AseR binder notes: an antibody Fv against a charged, grooved site

The site on AseR, a helix-turn-helix transcriptional repressor, poses a mixed chemical problem. Its helices present several arginines beside small patches of aliphatic side chain, acidic residues sit close to those arginines, and a flexible-looking loop offers mostly backbone and small side chains. A binder has to answer positive charge with negative charge, keep its own acids away from the target's, and still cover the greasy patches. The binder is an antibody Fv, with a heavy-chain domain (VH) and a light-chain domain (VL).

Target, AseR: MDARSTVPEYEIDEPSAGFSPIVLFRALSDELRLITLLLIRRERELCVCELTEAFEVSQPKVSRHLAILRDTGLVATERRGQWVYYSINPDLPAWVLRVLDETAAHNEALIQSPLAKLGALAERSAPRCS
Starting Fv, VH and VL: VH: EVQLVESGGGLVQPKGSLKLSCAASGFTFDDHGMNWVRQAPGKGLEWVARIWSKELDYVTYYADSVKDRFTISRDDSQSMLYLQMNNLKTEDTAMYYCVRMDGSYWGQGTSVTVSS VL: DIQMTQSPASLSASVGETVTITCRASGNINNQLAWFQQKQGKSPQLLVYNANKLADGVPSRFSGSGSGTQYSLKINSLQPEDFGSYYCQHIGNIQSTFGGGTKLEIK

This is the structural model for those sequences.
């Protein structure tokens, strides 16, 4: 009898430092923070001004959630002039990256609206973040 | 300017208790996890305890050497970090530093001496 | 728990020389490593975060490198103000561990 497997194959006994599951899932449990993270993953990197435009929320609110994400290590930052760019931390443990990947793969509707707004922003003649 | 200012250190007898405080200013304290780190005289640095932000459910972690004796806590309305130290031992003698979790900001430390 | 082994424990070098301090982790710490300088009588100061990113205001003669379980701090062209102790730290999400430290004496 042939049984379908829907569980991805993962390496279980990796000798690496832990990442707190509680911290991870609390960070992901806020809708704006989750969508921010998925959007950064999709776009590879984004800055505060792009995120502010994509969500149509205040810059202080976006910056607060980015500080939380940075504090956990889920995102990495790079300063370019007066702007800070955010990317998914490439050094996250494999299981954490898989959580983000599975969430993105099965919840594409979550980012449709902010992605469309980023596309409209890219069609403007002015620099988005210079 | 970011500042972290520890207080509450002093001389205490073994098995005694002491509560350390750290006043934070110059950044949005509520959004950051915080650590206590200590340094025994002439020795290296030792991480003691961590408390995450409110958004991360104030999750706490402790070094094995202090677990069940020390309690880290915070008061976000006053931008204060605390360390309640109970059942103190001579090996707890150290300079205690308040540190933002990313390591970017350290206080000047408060000295704790546990001696008979 | 992750253990950090830092070497050397002490180091003497002349102004202008280049030195390297190393840290070895007991397991993969995924570049969650910081380097600190502590001058005598002062609090530690961040030099490098995420293994290879220079903290604001830190001179470019400092650099961090490594991955997995092995990491290094390199100081090019030593200056008199570089005298002091150096520590690596795994800044873990759950627990954290410092290396044993390196005393750097300038001759």
């Amino acid at each position: 009898m042939d049984a379908r497997s829907t569980v991805p194959e993962y390496e279980i006994d990796e000798p690496s430092a832990g990442f707190s599951p509680i911290v991870l899932f609390r960070a992901l449990s806020d809708e704006l923070r989750l969508i921010t993270l998925l959007l950064i993953r999709r776009e590879r990197e984004l800055c505060v001004c792009e995120l502010t435009e994509a969500f149509e929320v205040s810059q202080p609110k976006v910056s607060r959630h980015l500080a939380i994400l940075r504090d956990t290590g889920l995102v990495a930052t790079e300063r370019r002039g007066q702007w800070v760019y955010y990317s998914i931390n490439p050094d996250l443990p494999a299981w954490v990256l898989r959580v983000l990947d599975e969430t993105a793969a099965h919840n594409e509707a979550l980012i449709q609206s902010p992605l469309a707004k980023l596309g409209a922003l890219a069609e403007r003649s002015a620099p988005r973040c210079s | 300017e970011v500042q972290l200012v520890e207080s509450g250190g002093g001389l205490v007898q073994p098995k005694g208790s002491l509560k350390l405080s750290c006043a934070a200013s110059g950044f949005t304290f509520d959004d950051h996890g915080m650590n206590w780190v200590r340094q025994a005289p002439g020795k290296g640095l030792e991480w003691v305890a961590r408390i995450w932000s409110k958004e991360l459910d104030y999750v706490t972690y402790y070094a094995d050497s202090v677990k069940d004796r020390f309690t880290i806590s915070r008061d976000d309305s006053q931008s204060m970090l605390y360390l309640q130290m109970n059942n103190l031992k001579t090996e707890d003698t150290a300079m205690y530093y308040c540190v933002r979790m990313d390591g970017s900001y350290w206080g000047q430390g408060t000295s704790v001496t546990v001696s008979s | 728990d992750i253990q950090m082994t830092q070497s050397p424990a002490s180091l003497s070098a002349s102004v202008g020389e280049t030195v390297t301090i190393t840290c070895r982790a007991s397991g993969n710490i995924n570049n969650q490593l910081a380097w600190f300088q502590q001058k005598q009588g002062k609090s530690p100061q961040l030099l490098v975060y995420n293994a290879n990113k220079l903290a604001d205001g830190v001179p470019s003669r400092f650099s961090g490198s490594g991955s997995g379980t092995q990491y290094s701090l390199k100081i090019n062209s030593l200056q008199p103000e570089d005298f002091g102790s150096y520590y690596c730290q795994h800044i873990g999400n759950i627990q954290s561990t410092f290396g044993g430290g390196t005393k750097l004496e300038i001759k």

Numbering is sequential along each chain, not an antibody scheme. Residues of the Fv are marked VH or VL; the others belong to AseR. Every effect described here comes from an interface score given by a structure prediction model, and the structures are computed too, so nothing below is a measurement.

In the starting model, VH Glu55 pairs with Arg33, and VH Leu56 lies over Arg26, Ala27, Ile68 and Thr72. VH Trp52 covers Val23, Asp71 and Thr72. On the other side, VL Asn28, Asn93 and Ile94 follow the loop from Pro15 to Ser20. This is the first parent sequence.

The first mutant carries VH p.His32Arg and VL p.Asn30Trp. Scoring of the pair against the target places it above the parent sequence, a predicted gain, and it becomes the new parent. VH His32, in CDR-H1, makes only slight contact with Arg70 and Asp71; Arg32 forms a salt bridge with Asp71, despite lying near the like-charged Arg70. VL Asn30, in CDR-L1, touches Asp91, while Trp30 also covers Ala17 and Pro93. Added charge pairing and added aromatic surface may both help, but the pair does not separate them.

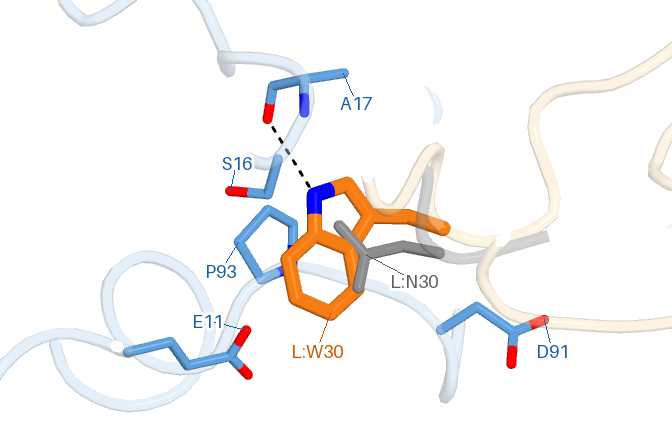
VL p.Asn30Trp near target residues Ala17, Asp91 and Pro93, with the old side chain in gray, the new one in orange and the target in blue. These views use one predicted model apiece and draw its polar contacts as dashes; the text follows the consensus of the predictions, so the two can differ.

The next mutant combines VH p.Asp57Tyr with VL p.Tyr49Trp. It is binding to the target that is assessed, and the variant is predicted to bind less strongly than the parent sequence, which is kept. VH Asp57, in CDR-H2, makes a salt bridge with Arg26; Tyr57 still packs there but has no charge to offer. VL Trp49, a framework residue, gains contact with Arg70 and Thr77. The contacts alone do not explain the drop.

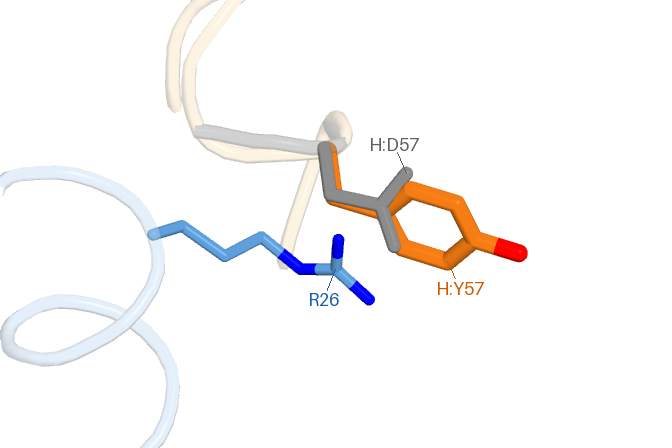
VH p.Asp57Tyr beside target residue Arg26.

Another mutant has VL p.Asn28Gly and VL p.Asn93Gln. Per the model, the pair probably impairs recognition of the target, so the parent sequence stands. In CDR-L1, Asn28 exchanges backbone hydrogen bonds with Pro15 and Ala17 and packs on Ser16; Gly28 keeps only a faint touch on Ser16. In CDR-L3, Gln93 retains the hydrogen bonds from its side chain to the backbone of Ser20 and Thr72 and adds contact with Val23. The visible loss is thus at position 28, where glycine has no side chain to pack, though the two changes were not tested apart.

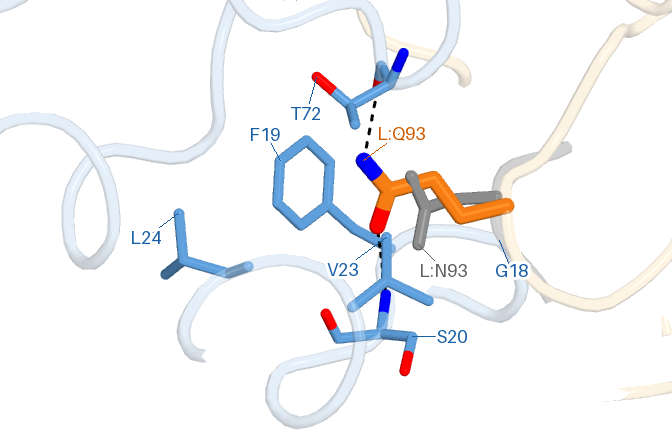
VL p.Asn93Gln among target residues Phe19, Ser20, Val23 and Thr72.

VL p.Gly27Leu and VL p.Asn28Leu come together in the next mutant. Scoring against the target places it about level with the parent sequence, by prediction, and the parent is retained. Leu28 gives up the backbone hydrogen bonds and most of the packing that Asn28 has, while Leu27 gains contact with Ser16 and Ala17. One loss may offset the other, since leucine brings greasy surface that glycine lacks.

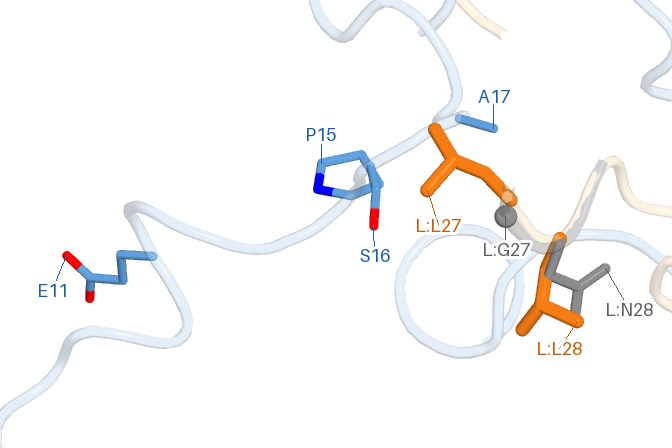
VL p.Gly27Leu and p.Asn28Leu near target residues Pro15, Ser16 and Ala17.

The following mutant pairs VH p.Asp31Ser with VH p.Trp52Arg. On assessment of its binding to the target, the variant is predicted to bind far less strongly than the parent sequence, which remains in place. In the parent, Asp31 of CDR-H1 has a salt bridge with Arg64, and Trp52 of CDR-H2 covers Val23, Asp71 and Thr72. The model cannot place the mutant reliably, so its new contacts are unreadable. A plausible reason is that serine cannot answer the charge of Arg64 and that arginine sits poorly against Val23.

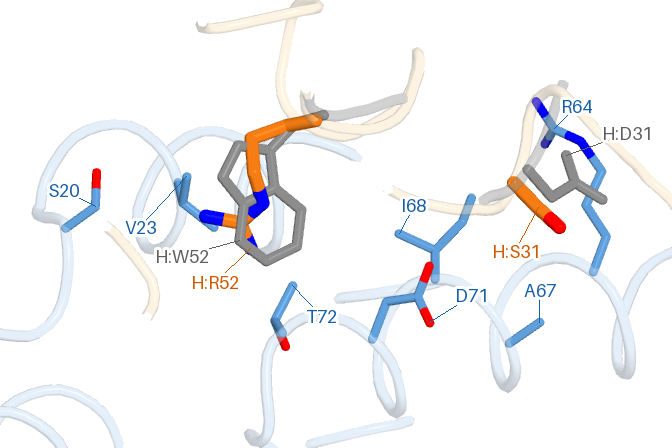
VH p.Asp31Ser and p.Trp52Arg, laid onto the parent's pose, near target residues Val23, Arg64, Asp71 and Thr72.

Two neighbors in CDR-H2 change in the next mutant, VH p.Leu56Asp and VH p.Asp57Pro. Per the model, they probably impair recognition of the target severely, and the parent sequence is unchanged. Leu56 packs on Arg26, Ala27, Ile68 and Thr72, and Asp57 pairs with Arg26. Again the mutant has no dependable placement. Aspartate is probably a poor replacement for leucine against Ala27 and Ile68, but proline's share in the loss is unknown.

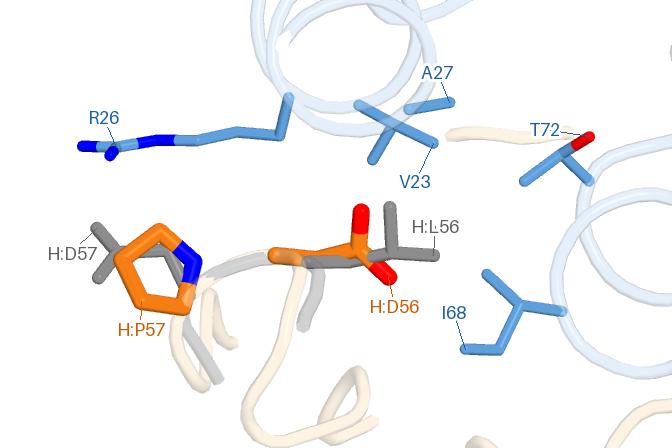
VH p.Leu56Asp and p.Asp57Pro, laid onto the parent's pose, near target residues Arg26, Ala27, Ile68 and Thr72.

The next mutant holds VH p.Glu55Asp and VL p.Gln32Arg. Scoring against the target places it above the parent sequence, a predicted improvement, and it takes over as parent. Asp55 keeps the salt bridges with Arg33 and Arg64, and the packing on Ile68, that Glu55 makes. VL Gln32, in CDR-L1, has no steady contact; Arg32 packs on Gly73, and its side chain hydrogen-bonds to the backbone of Arg70 and Asp71. The new contacts are mostly those of Arg32, which suggests a longer polar side chain is useful there, without proving which change matters.

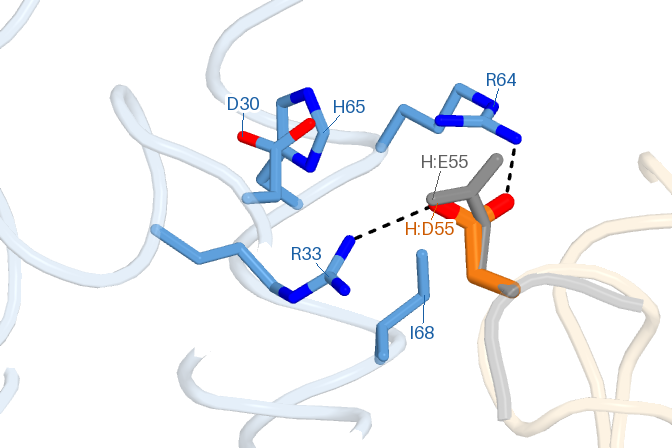
VH p.Glu55Asp near target residues Arg33, Arg64 and Ile68.

VH p.Ser53Asp and VH p.Asp55Pro make up the next mutant. Its binding to the target is predicted to be weaker than that of the parent sequence, which is kept. Pro55 still touches Ile68 but loses both salt bridges, with Arg33 and Arg64. Asp53, at a position that had no steady contact, comes close to the like-charged Asp71. Both changes make the charge match worse, a likely reason for the result.

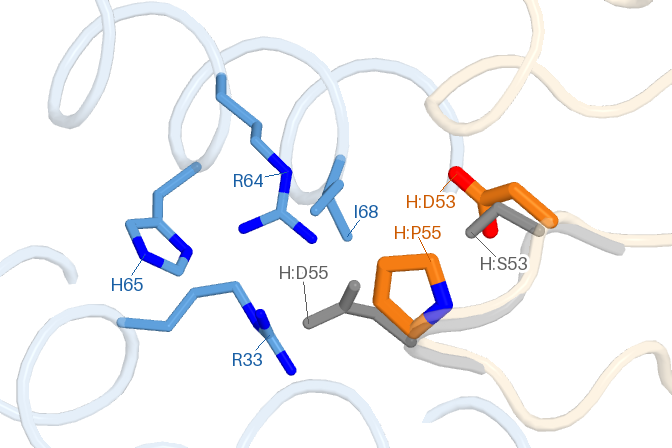
VH p.Ser53Asp and p.Asp55Pro near target residues Arg33, Arg64 and Ile68.

The next mutant joins VH p.Arg32Phe to VH p.Val59His. Per the model, this probably impairs recognition of the target, and the parent sequence carries on. Phe32 packs on Ala67 but cannot replace the salt bridge between Arg32 and Asp71. His59, in CDR-H2, still packs on Ile22 as Val59 does. The lost charge pair is the clearest difference, though His59 may contribute.

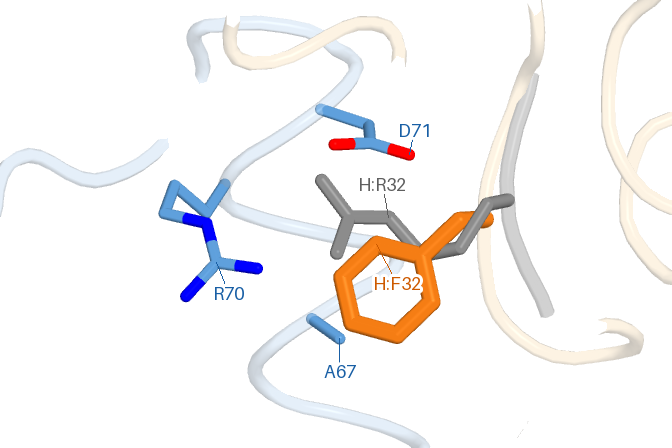
VH p.Arg32Phe near target residues Ala67, Arg70 and Asp71.

Then come VH p.Gly33Arg and VH p.Leu56Ile in one mutant. Scoring against the target places it far below the parent sequence, by prediction, and the parent stays. The backbone of Gly33, in CDR-H1, hydrogen-bonds to Asp71; Arg33 instead reaches the backbone of Asp71 with its side chain and packs on that residue. VH Asp102 now lies near the like-charged Asp71, and VH Met101 loses its contact there. Ile56 keeps most of Leu56's packing but leaves Thr72. Arginine may simply be too large where glycine sits so close to the target.

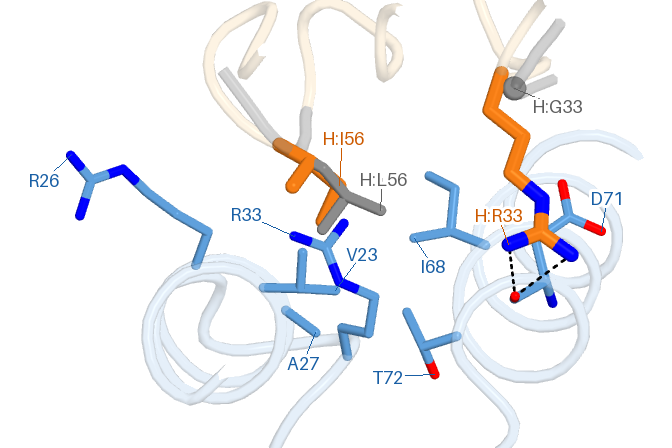
VH p.Gly33Arg and p.Leu56Ile near target residues Arg26, Ile68, Asp71 and Thr72.

The next mutant has VH p.Leu56Trp and VL p.Trp30Leu. When its binding to the target is assessed, the variant is predicted to bind far less strongly than the parent sequence, which is retained. Trp56 keeps the contacts of Leu56 and adds Arg33, yet the whole pose shifts. VH Asp31 and Arg32 lose their salt bridges, and VH Gly33 its hydrogen bond. VL Leu30 leaves Asp91 and Leu92 for Gly18 and Phe19. The bulk of Trp56 may force the shift, but Leu30 changes at the same time.

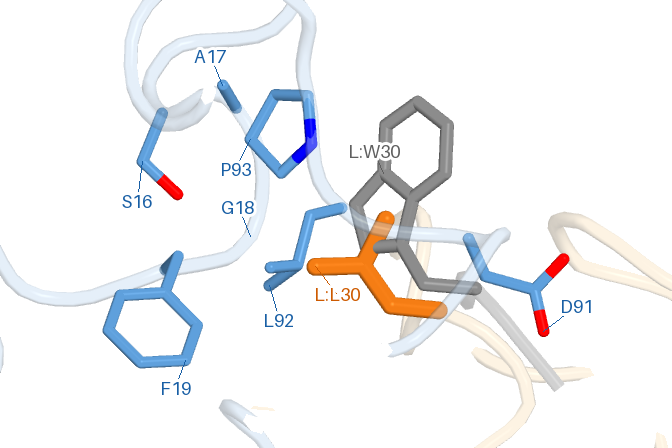
VL p.Trp30Leu near target residues Ala17, Phe19, Asp91, Leu92 and Pro93.

VH p.Asp55Glu and VL p.Gly27His form the next mutant. Per the model, the pair probably leaves recognition of the target intact, about equal to the parent sequence, which is not replaced. Glu55 keeps the salt bridges with Arg33 and Arg64 and the packing on Ile68. His27 settles on Pro15 and Ser16, where Gly27 has only slight contact. The retained negative charge at position 55 probably accounts for much of the tolerance.

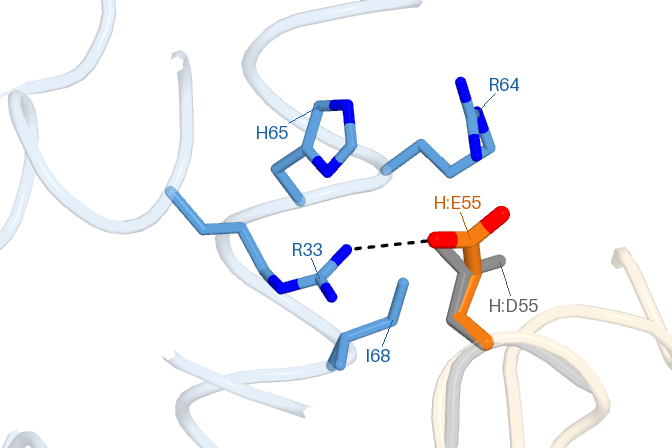
VH p.Asp55Glu near target residues Arg33, Arg64 and Ile68.

The next mutant unites VH p.Leu56Ile and VL p.Arg32Lys. Scoring against the target places it below the parent sequence, as a prediction, so the parent is kept. Ile56 loses Thr72 but holds the rest of its packing. Lys32 carries the same charge as Arg32, yet loses the hydrogen bonds to the backbone of Arg70 and Asp71 and has only a trace of contact with Gly73. Reduced contact at both positions may explain the drop.

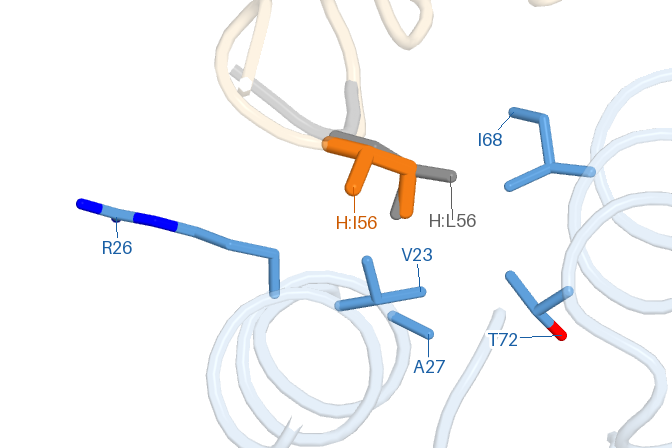
VH p.Leu56Ile near target residues Val23, Arg26, Ala27, Ile68 and Thr72.

Two tryptophans change in the next mutant, VH p.Trp52Phe and VL p.Trp30Asn. The variant is predicted to bind the target about as strongly as the parent sequence, which stays in place. Phe52 keeps Val23 but leaves Asp71 and Thr72. Asn30 keeps only Asp91, losing Ala17, Leu92 and Pro93, and VL Arg32 loses its hydrogen bonds. So many lost contacts without a predicted cost are not explained by the model's contacts; one change may offset the other.

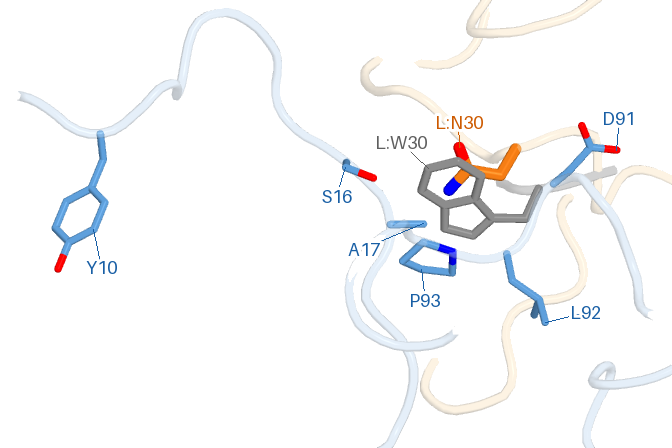
VL p.Trp30Asn near target residues Ala17, Asp91, Leu92 and Pro93.

The next mutant bears VH p.Asp57Ser and VL p.Asn31Arg. Per the model, it probably leaves recognition of the target intact, about level with the parent sequence, which continues. Ser57 replaces the salt bridge to Arg26 with a hydrogen bond. In CDR-L1, Arg31 replaces Asn31's hydrogen bond to Asp91 with a salt bridge. Each position exchanges one polar contact for another, which fits the small effect.

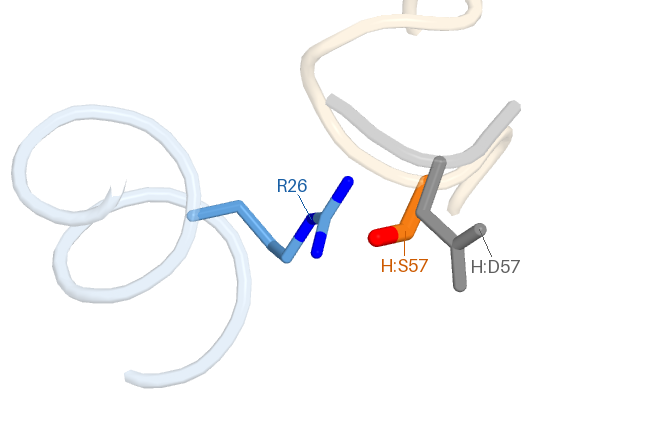
VH p.Asp57Ser beside target residue Arg26.

VL p.Gly27Asn and VL p.Tyr49Glu are joined in the next mutant. Scoring against the target places it below the parent sequence, in prediction, and the parent is unchanged. Asn27 packs on Ala17, but the neighboring Asn28 loses a backbone hydrogen bond with Pro15 and its packing on Ser16. VL Asp1 and Ile2 gain backbone hydrogen bonds to Ser16. Glu49 has no steady contact, where Tyr49 lightly touches Thr77. The contacts do not single out a cause.

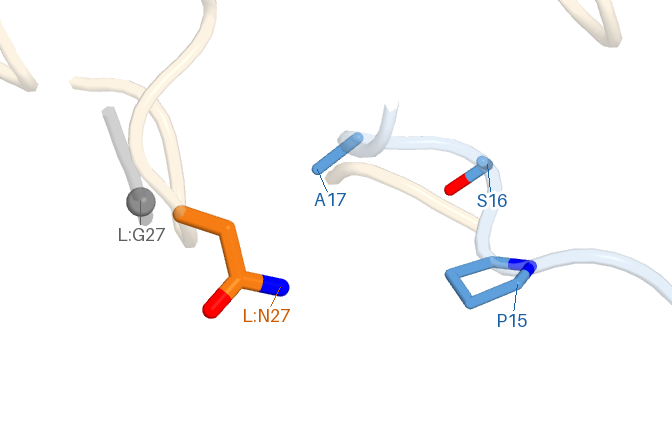
VL p.Gly27Asn near target residues Pro15, Ser16 and Ala17.

The next mutant contains VH p.Trp52Phe and VH p.Asp57Gly. Assessed for binding to the target, the variant is predicted to bind more strongly than the parent sequence, and it becomes the new parent. Phe52 keeps its packing on Val23 and gives up Asp71 and Thr72. Gly57 loses the salt bridge with Arg26 and hardly meets it, while VH Val59 gains Val23. The direct contacts are fewer, so they do not explain the gain; smaller side chains may let CDR-H2 fit better.

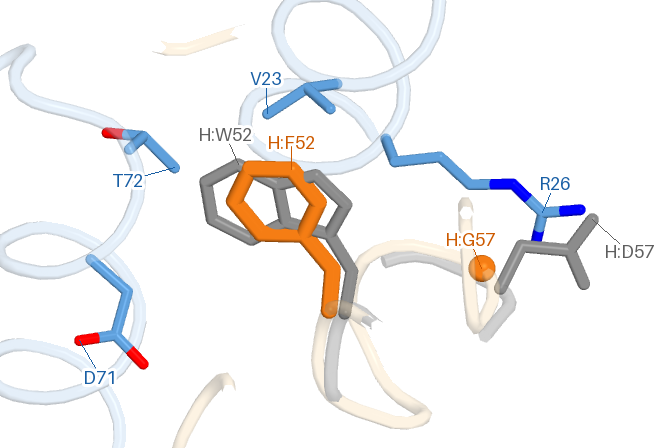
VH p.Trp52Phe and p.Asp57Gly near target residues Val23, Arg26, Asp71 and Thr72.

That last mutant is the best design overall, predicted to be far better than the starting Fv. It combines VH Arg32, Phe52, Asp55 and Gly57 with VL Trp30 and Arg32.

Final Fv, VH and VL: VH: EVQLVESGGGLVQPKGSLKLSCAASGFTFDDRGMNWVRQAPGKGLEWVARIFSKDLGYVTYYADSVKDRFTISRDDSQSMLYLQMNNLKTEDTAMYYCVRMDGSYWGQGTSVTVSS VL: DIQMTQSPASLSASVGETVTITCRASGNIWNRLAWFQQKQGKSPQLLVYNANKLADGVPSRFSGSGSGTQYSLKINSLQPEDFGSYYCQHIGNIQSTFGGGTKLEIK

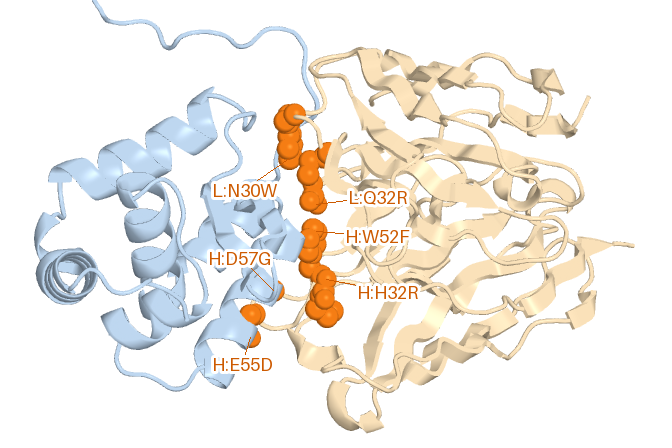
The whole final complex, with the target in pale blue, the binder in pale orange and the side chains that differ from the start as orange spheres.

Taken together, the predictions favor a VH that matches the target's charges. Position 55 wants an acid, aspartate or glutamate, facing Arg33 and Arg64; proline there coincides with a loss. Asp31 faces Arg64 and is best kept acidic, and Arg32 suits Asp71. New acids near Asp71, as at position 53, are best avoided. Position 33 favors glycine, whose backbone meets Asp71.

Position 56 favors leucine over Arg26, Ala27, Ile68 and Thr72: aspartate, isoleucine and tryptophan all appear in weaker mutants, though always with a second change. Position 52 accepts tryptophan or phenylalanine against Val23, while arginine appears only in a failed pair. Position 57 does not need its salt bridge with Arg26, since serine and glycine are both tolerated in their pairs; tyrosine and proline are riskier.

In VL, an aromatic residue at position 30 can cover Ala17, Asp91 and Pro93, but asparagine is tolerated alongside VH Phe52, so tryptophan is helpful rather than essential. Arginine at position 32 looks preferable to glutamine or lysine, again only from paired changes. Asn28 and Asn93 follow the Pro15 to Ser20 loop, largely through hydrogen bonds involving backbone, and are sensible to keep; glycine at 28 is a doubtful choice.